# Side-chain requirements of a nanobody against a DUF2255 family protein

A surface that mixes exposed hydrocarbon with charges of both signs poses a particular problem: a binder must cover the nonpolar groups without taking water away from charges it cannot pair. The site considered here, on a DUF2255 family protein from Bacteroidota, is of this kind. Helical leucines lie among acidic side chains, beside strands that carry aliphatic residues, an arginine and a glutamate.

Target sequence, possibly a single domain of the protein: MNPMKQQQFPADFIEYLRSYTLVGVKGGTARETFLNIWMVEVAGRVFARSWAKSNKSWFTAFLEEGAGQLQYGQRVLNVRGVQTHDAELNLLIDDAYKAKYTQEHNLPYVAGITQPEYHYYTMEFIFDGLPA

Starting nanobody (VHH) sequence: DVQLQASGGGSVQAGGSLRLSCVASQNISSINIMGWYRQVPGSQRERVALILGEKLYYAGSVEGRFTISRDNAKNSIYLQMNNLKPEDSAVYYCRALEYDSYWGQGTQVTVSS

Numbering is sequential along each chain and follows no antibody convention. All structures and outcomes below are computational predictions, and none is a laboratory measurement.

In the starting model, binder N32 and I33 of CDR1 meet target A43, while L50 and L52 of CDR2 rest on target L92. Framework residues Y37 and R47 engage target E88. In CDR3, R95 and S101 interact with target D86, the backbone of L97 and E98 hydrogen-bonds to target R45, and Y99 lies against target V82. Each variant is made from, and compared with, the best design so far, called the parent.

## 1. I33L+L50Q

With I33L+L50Q, predicted affinity is much lower. In the parent, I33 contacts target A43 and L50 contacts target L92, but the variant cannot be placed reliably. Altered branching at 33 or a polar amide facing leucine could each be responsible.

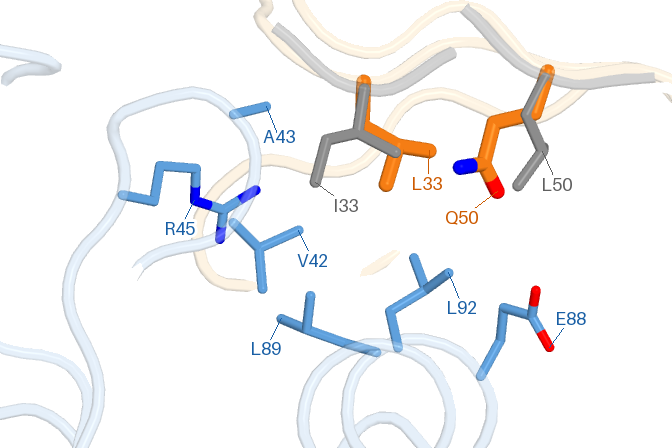
I33L+L50Q superposed on the parent's pose near target A43 and L92, with old side chains in gray, new ones in orange and target residues in blue. Dashes in these pictures mark polar contacts in a single prediction; the discussion ignores those that don't recur across predictions.

## 2. L50Q+L52M+Y99W

The modelled interaction gets far weaker with L50Q+L52M+Y99W. These substitutions replace the CDR2 leucines that cover target L92 and enlarge the ring beside target V82, and no dependable binding geometry results. The recurrence of Q50 casts suspicion on it, although it is never tested alone.

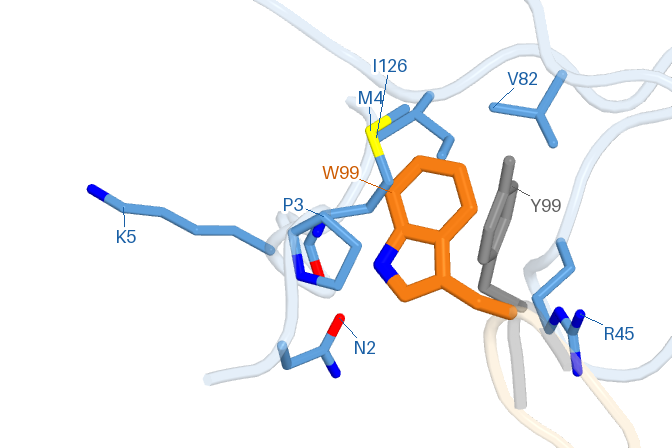
Y99W overlaid on the parent's pose, near target M4, V82 and I126.

## 3. L97D

The single substitution L97D is computed to be strongly unfavorable. Binder L97 lies against target E88 and L89, whereas the aspartate variant has no well-defined orientation. A carboxylate here probably sacrifices nonpolar contact and is also repelled by target D86 and E88.

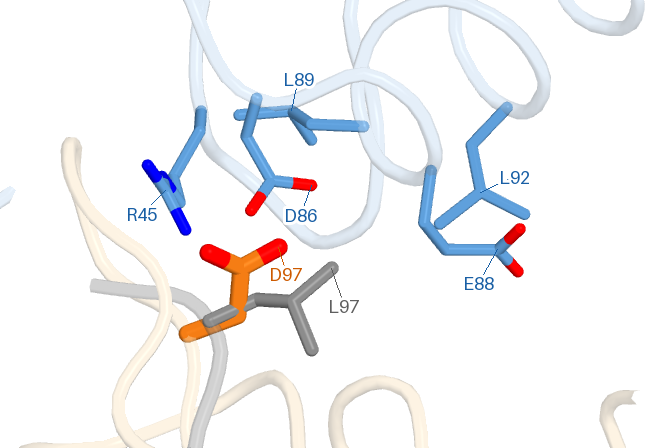
L97D superposed on the parent's pose, among target D86, E88 and L89.

## 4. L97F+E98A

For L97F+E98A the predicted effect is positive, and this variant becomes the parent. F97 keeps the backbone hydrogen bond to target R45 and the contacts with E88 and L89, and also reaches D86. A98 gives up its own position's backbone bond and only grazes R45. The larger ring may fill the surface better, but removing a negative charge near an acidic patch could also contribute.

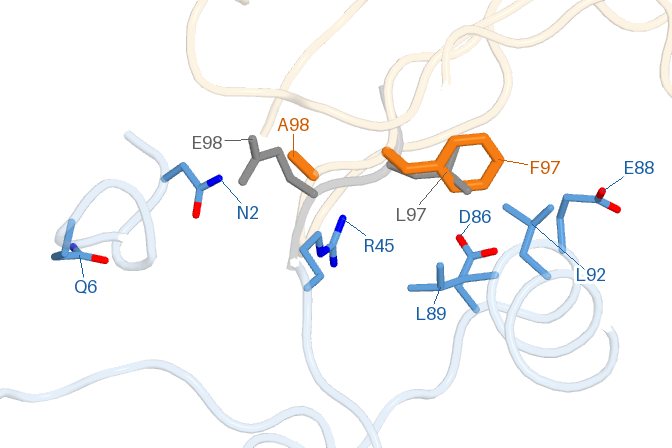
L97F+E98A beside target R45, D86, E88 and L89.

## 5. Y99R

Computed binding goes up with Y99R, which is carried forward. In the current parent, Y99 touches target M4, V82 and I126, of which arginine retains only I126. The hydrogen bond from binder Y37 and the salt bridge from binder R47 to target E88 also disappear. These contacts do not explain the gain, although a positive charge may suit the largely acidic site.

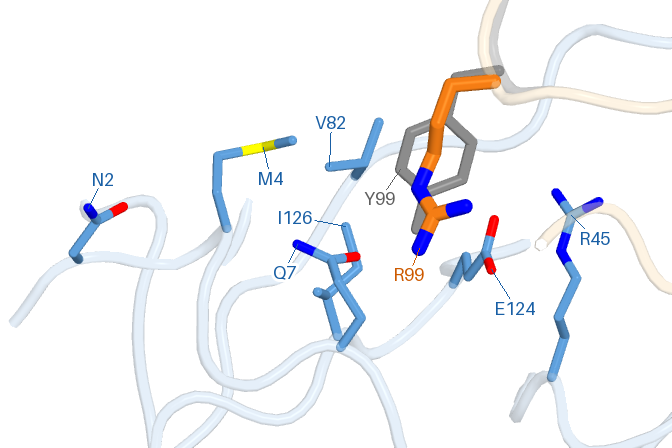
Y99R with target R45, V82, E124 and I126.

## 6. L50I+L52R+R99I

The predicted effect of L50I+L52R+R99I is strongly negative. The parent places L52 on target L92, with L50 at its edge, and R99 on target I126; the variant's placement is uncertain. Bringing a charge against L92 is a plausible cause, as is losing the arginine at 99.

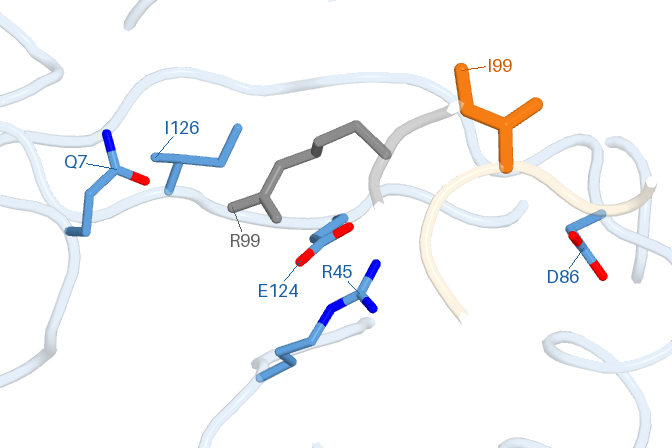
R99I overlaid on the parent's pose, near target R45, E124 and I126.

## 7. M34L+R95K+D100P

Predicted affinity is much higher with M34L+R95K+D100P, which becomes the parent. Where R95 forms a salt bridge with target D86, K95 pairs with both D86 and E88. Binder F97 shifts its contact from target D86 to L92, binder L50 settles against L92, and binder S101 regains its hydrogen bond to D86.

Positions 34 in CDR1 and 100 in CDR3 make no persistent target contact before or after. Lysine offers the most direct explanation, but proline may restrain the loop and L34 may adjust internal packing, so the gain belongs to the set.

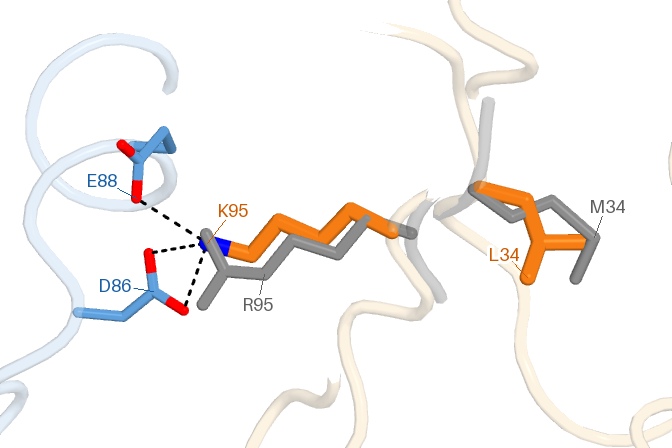
R95K and M34L, shown with target D86 and E88.

## 8. L50I+G53K

L50I+G53K leaves computed binding essentially unchanged, and the parent is retained. I50 covers target L92 as leucine does. K53, in CDR2, rests on target A43, which glycine only brushes, and binder K95 adds packing against target E88. Isoleucine thus appears acceptable at 50, while the added contacts bring no evident advantage.

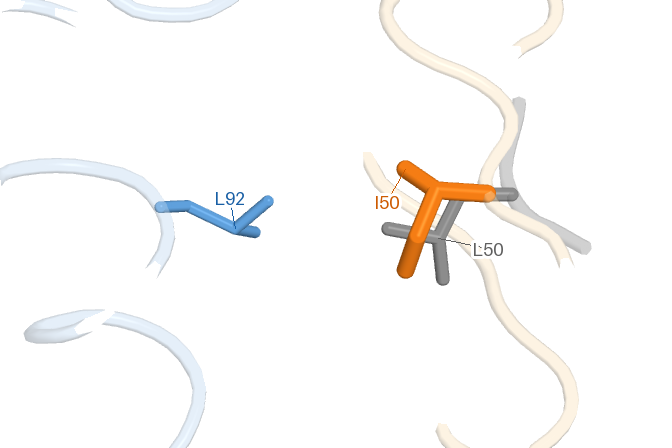
L50I against target L92.

## 9. K55N+K95R+F97L

Computed binding goes down sharply with K55N+K95R+F97L. Position 55 in CDR2 has no lasting target contact in either form, and the other substitutions restore starting residues. R95 keeps the salt bridge to target D86 but not to E88, and L97 does not reach target L92.

Binder R47 also loses target L92 and D95, and binder W103 loses E88. New contacts from binder I28, N32 and Y37 evidently fail to compensate. The result supports the value of K95 and F97 together without separating them.

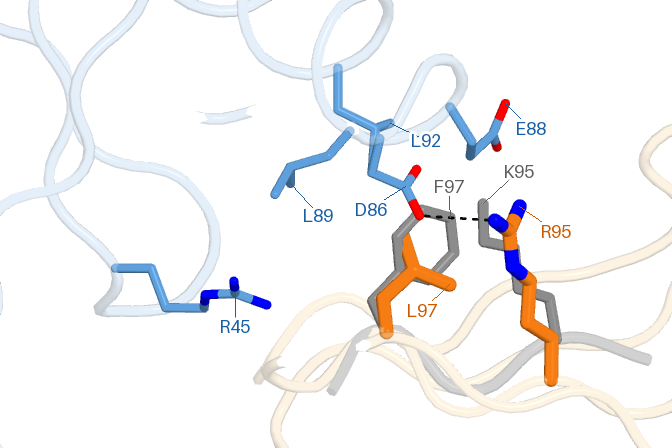
F97L and K95R among target D86, E88, L89 and L92.

## 10. L52I+K95V+A98K

The modelled interaction gets weaker with L52I+K95V+A98K. Valine at 95 loses the salt bridges to target D86 and E88, while positions 52 and 98 remain marginal contacts and binder F97 gains contact with D86. The missing charge pairing is the likeliest cause, though K98 also brings a positive charge near target R45.

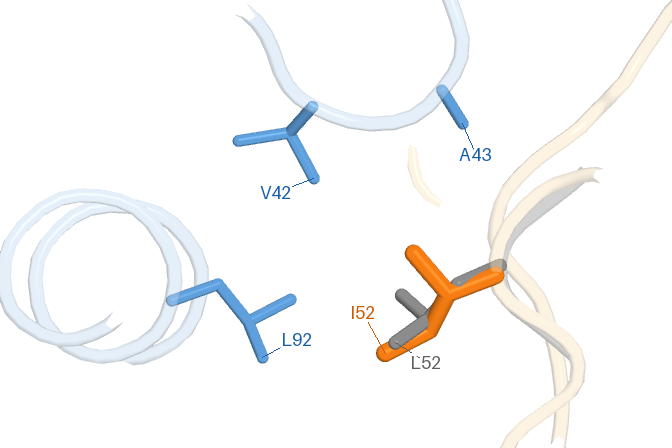
L52I near target V42, A43 and L92.

## 11. A98S

A98S is computed to be neutral and is not kept. Serine, like alanine, only skims target R45, so its hydroxyl apparently finds no useful partner.

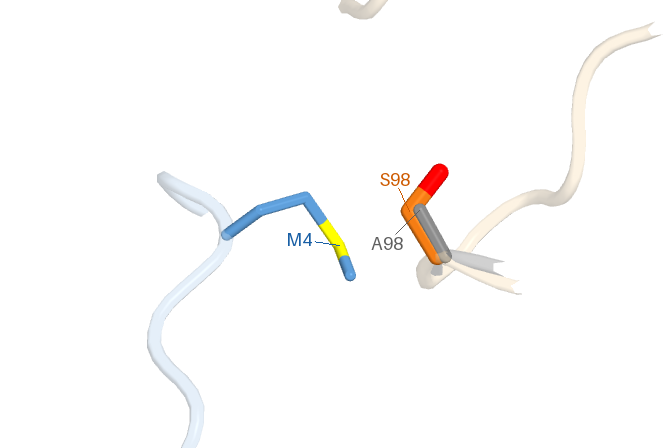
A98S, shown with target M4.

## 12. L52A+R99T

L52A+R99T lowers predicted affinity. In the present parent, R99 lies on target I126 and forms a salt bridge with E124, despite the nearby positive charge of R45. T99 exchanges these for hydrogen bonds to target Q6 and R45. A52 loses light contact with target V42 and L92, and binder R47 also leaves L92. Either the lost ion pair or the thinner nonpolar cover could account for the decline.

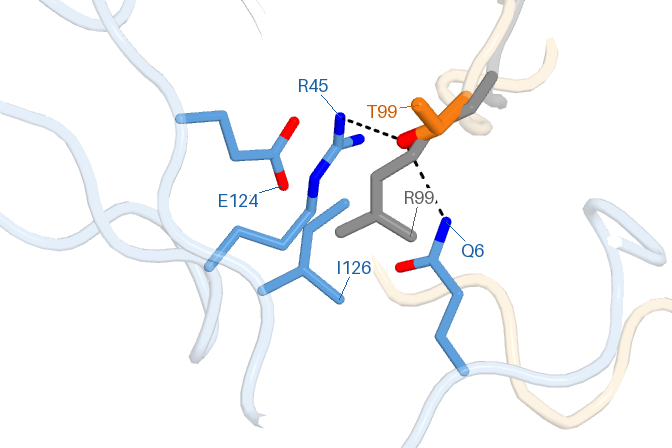
R99T with target Q6, R45, E124 and I126.

## 13. G53Q

The modelled interaction is about as strong with G53Q as without it, so the parent stands. Glutamine lies against target A43 and hydrogen-bonds to the backbone of G44, but binder I33 loses contact with target V42. Gain and loss may cancel.

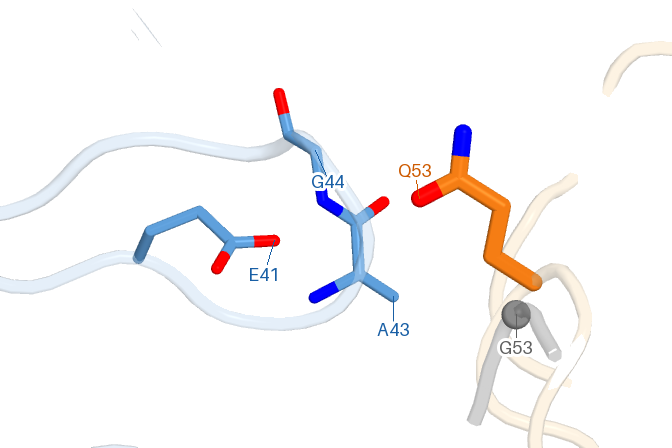
G53Q beside target E41, A43 and G44.

## 14. L52N+F97D+R99Q

The combination L52N+F97D+R99Q is computed to be highly unfavorable, and it yields no trustworthy complex. It removes the ring that covers target E88, L89 and L92, neutralizes the partner of target E124, and makes position 52 polar. Given variant 3, aspartate at 97 may be sufficient to explain the result.

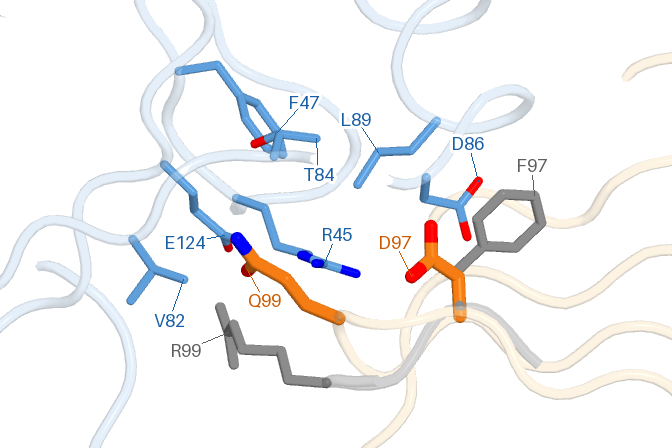
R99Q and F97D superposed on the parent's pose, near target R45, D86, L89 and E124.

## 15. G53L

G53L makes no appreciable difference to predicted affinity and is not carried forward. Like glutamine, leucine contacts target A43 while binder I33 loses target V42. Similar outcomes for polar and nonpolar side chains suggest a permissive position at the rim of the interface.

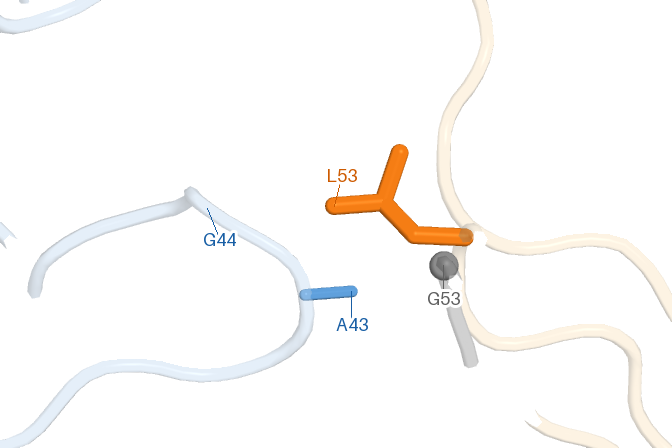
G53L beside target A43 and G44.

## 16. I33K+L52F+G53S

With I33K+L52F+G53S, computed binding falls steeply. The parent's I33 covers target V42 and A43, with L52 and G53 lightly touching the same region, but the variant's contacts cannot be assigned with confidence. Since 53 tolerates varied residues, the charge at 33 or the bulky ring at 52 is the more probable cause.

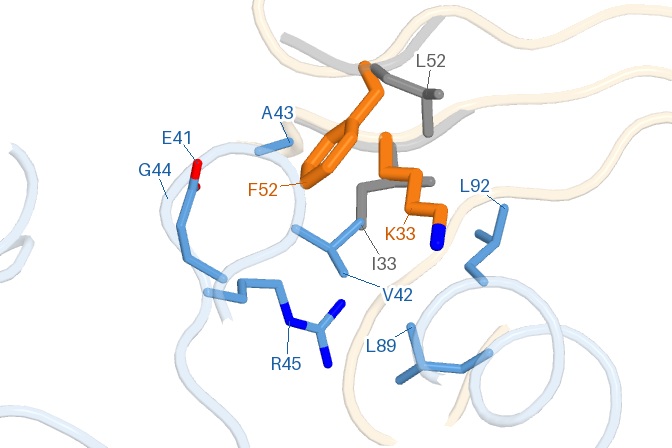
I33K and L52F overlaid on the parent's pose, near target V42, A43 and L92.

## 17. I33Y+L50I+R99N

I33Y+L50I+R99N has a large negative predicted effect, and no reliable arrangement of the complex emerges. I50, facing target L92, is tolerated in variant 8. Suspicion therefore falls on tyrosine crowding target V42 and A43, and on asparagine, which cannot form the salt bridge to target E124.

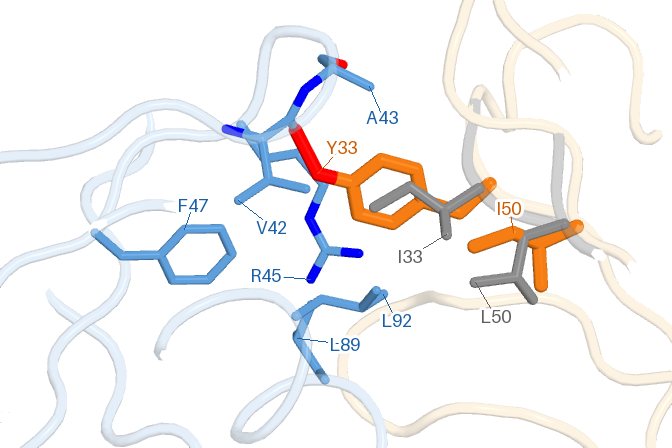
I33Y and L50I superposed on the parent's pose, near target V42, A43 and L92.

## The final design and the preferences of the site

The best design overall is variant 7, which differs from the start by M34L+R95K+L97F+E98A+Y99R+D100P. Its predicted affinity is much higher than that of the starting nanobody, and its interface is modelled with confidence.

Final sequence: DVQLQASGGGSVQAGGSLRLSCVASQNISSINILGWYRQVPGSQRERVALILGEKLYYAGSVEGRFTISRDNAKNSIYLQMNNLKPEDSAVYYCKAFARPSYWGQGTQVTVSS

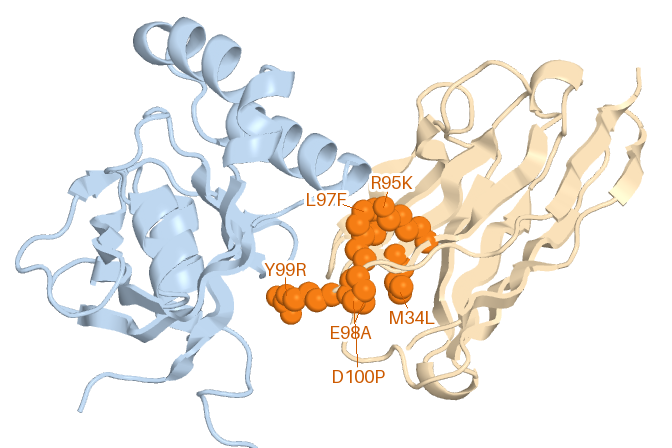
The whole final complex, with the target in pale blue, the binder in pale orange and side chains that differ from the start as orange spheres.

The predictions favor a CDR3 that sets a hydrophobic side chain between positive charges. Phenylalanine at 97 covers target E88, L89 and L92 while its backbone bonds to R45. Lysine at 95 pairs with target D86 and E88, and arginine at 99 reaches target E124 and I126. Of these, only the benefit of R99 is shown by a single substitution, and L34, A98 and P100 may share credit for the other gains.

Around this core, the favored designs keep aliphatic residues at binder 33, 50 and 52, facing target V42, A43 and L92. Binder N32 and S101 supply hydrogen bonds, and framework Y37, R47 and W103 meet the target's helix, although none of these is varied. Position 53 accepts quite different side chains, and 98 accepts serine, without predicted gain.

The clearest feature to avoid is aspartate at 97. On the less direct evidence of combined substitutions, the predictions also disfavor removing the positive charge at 95 or 99, replacing I33, and placing polar or charged side chains at 50 or 52.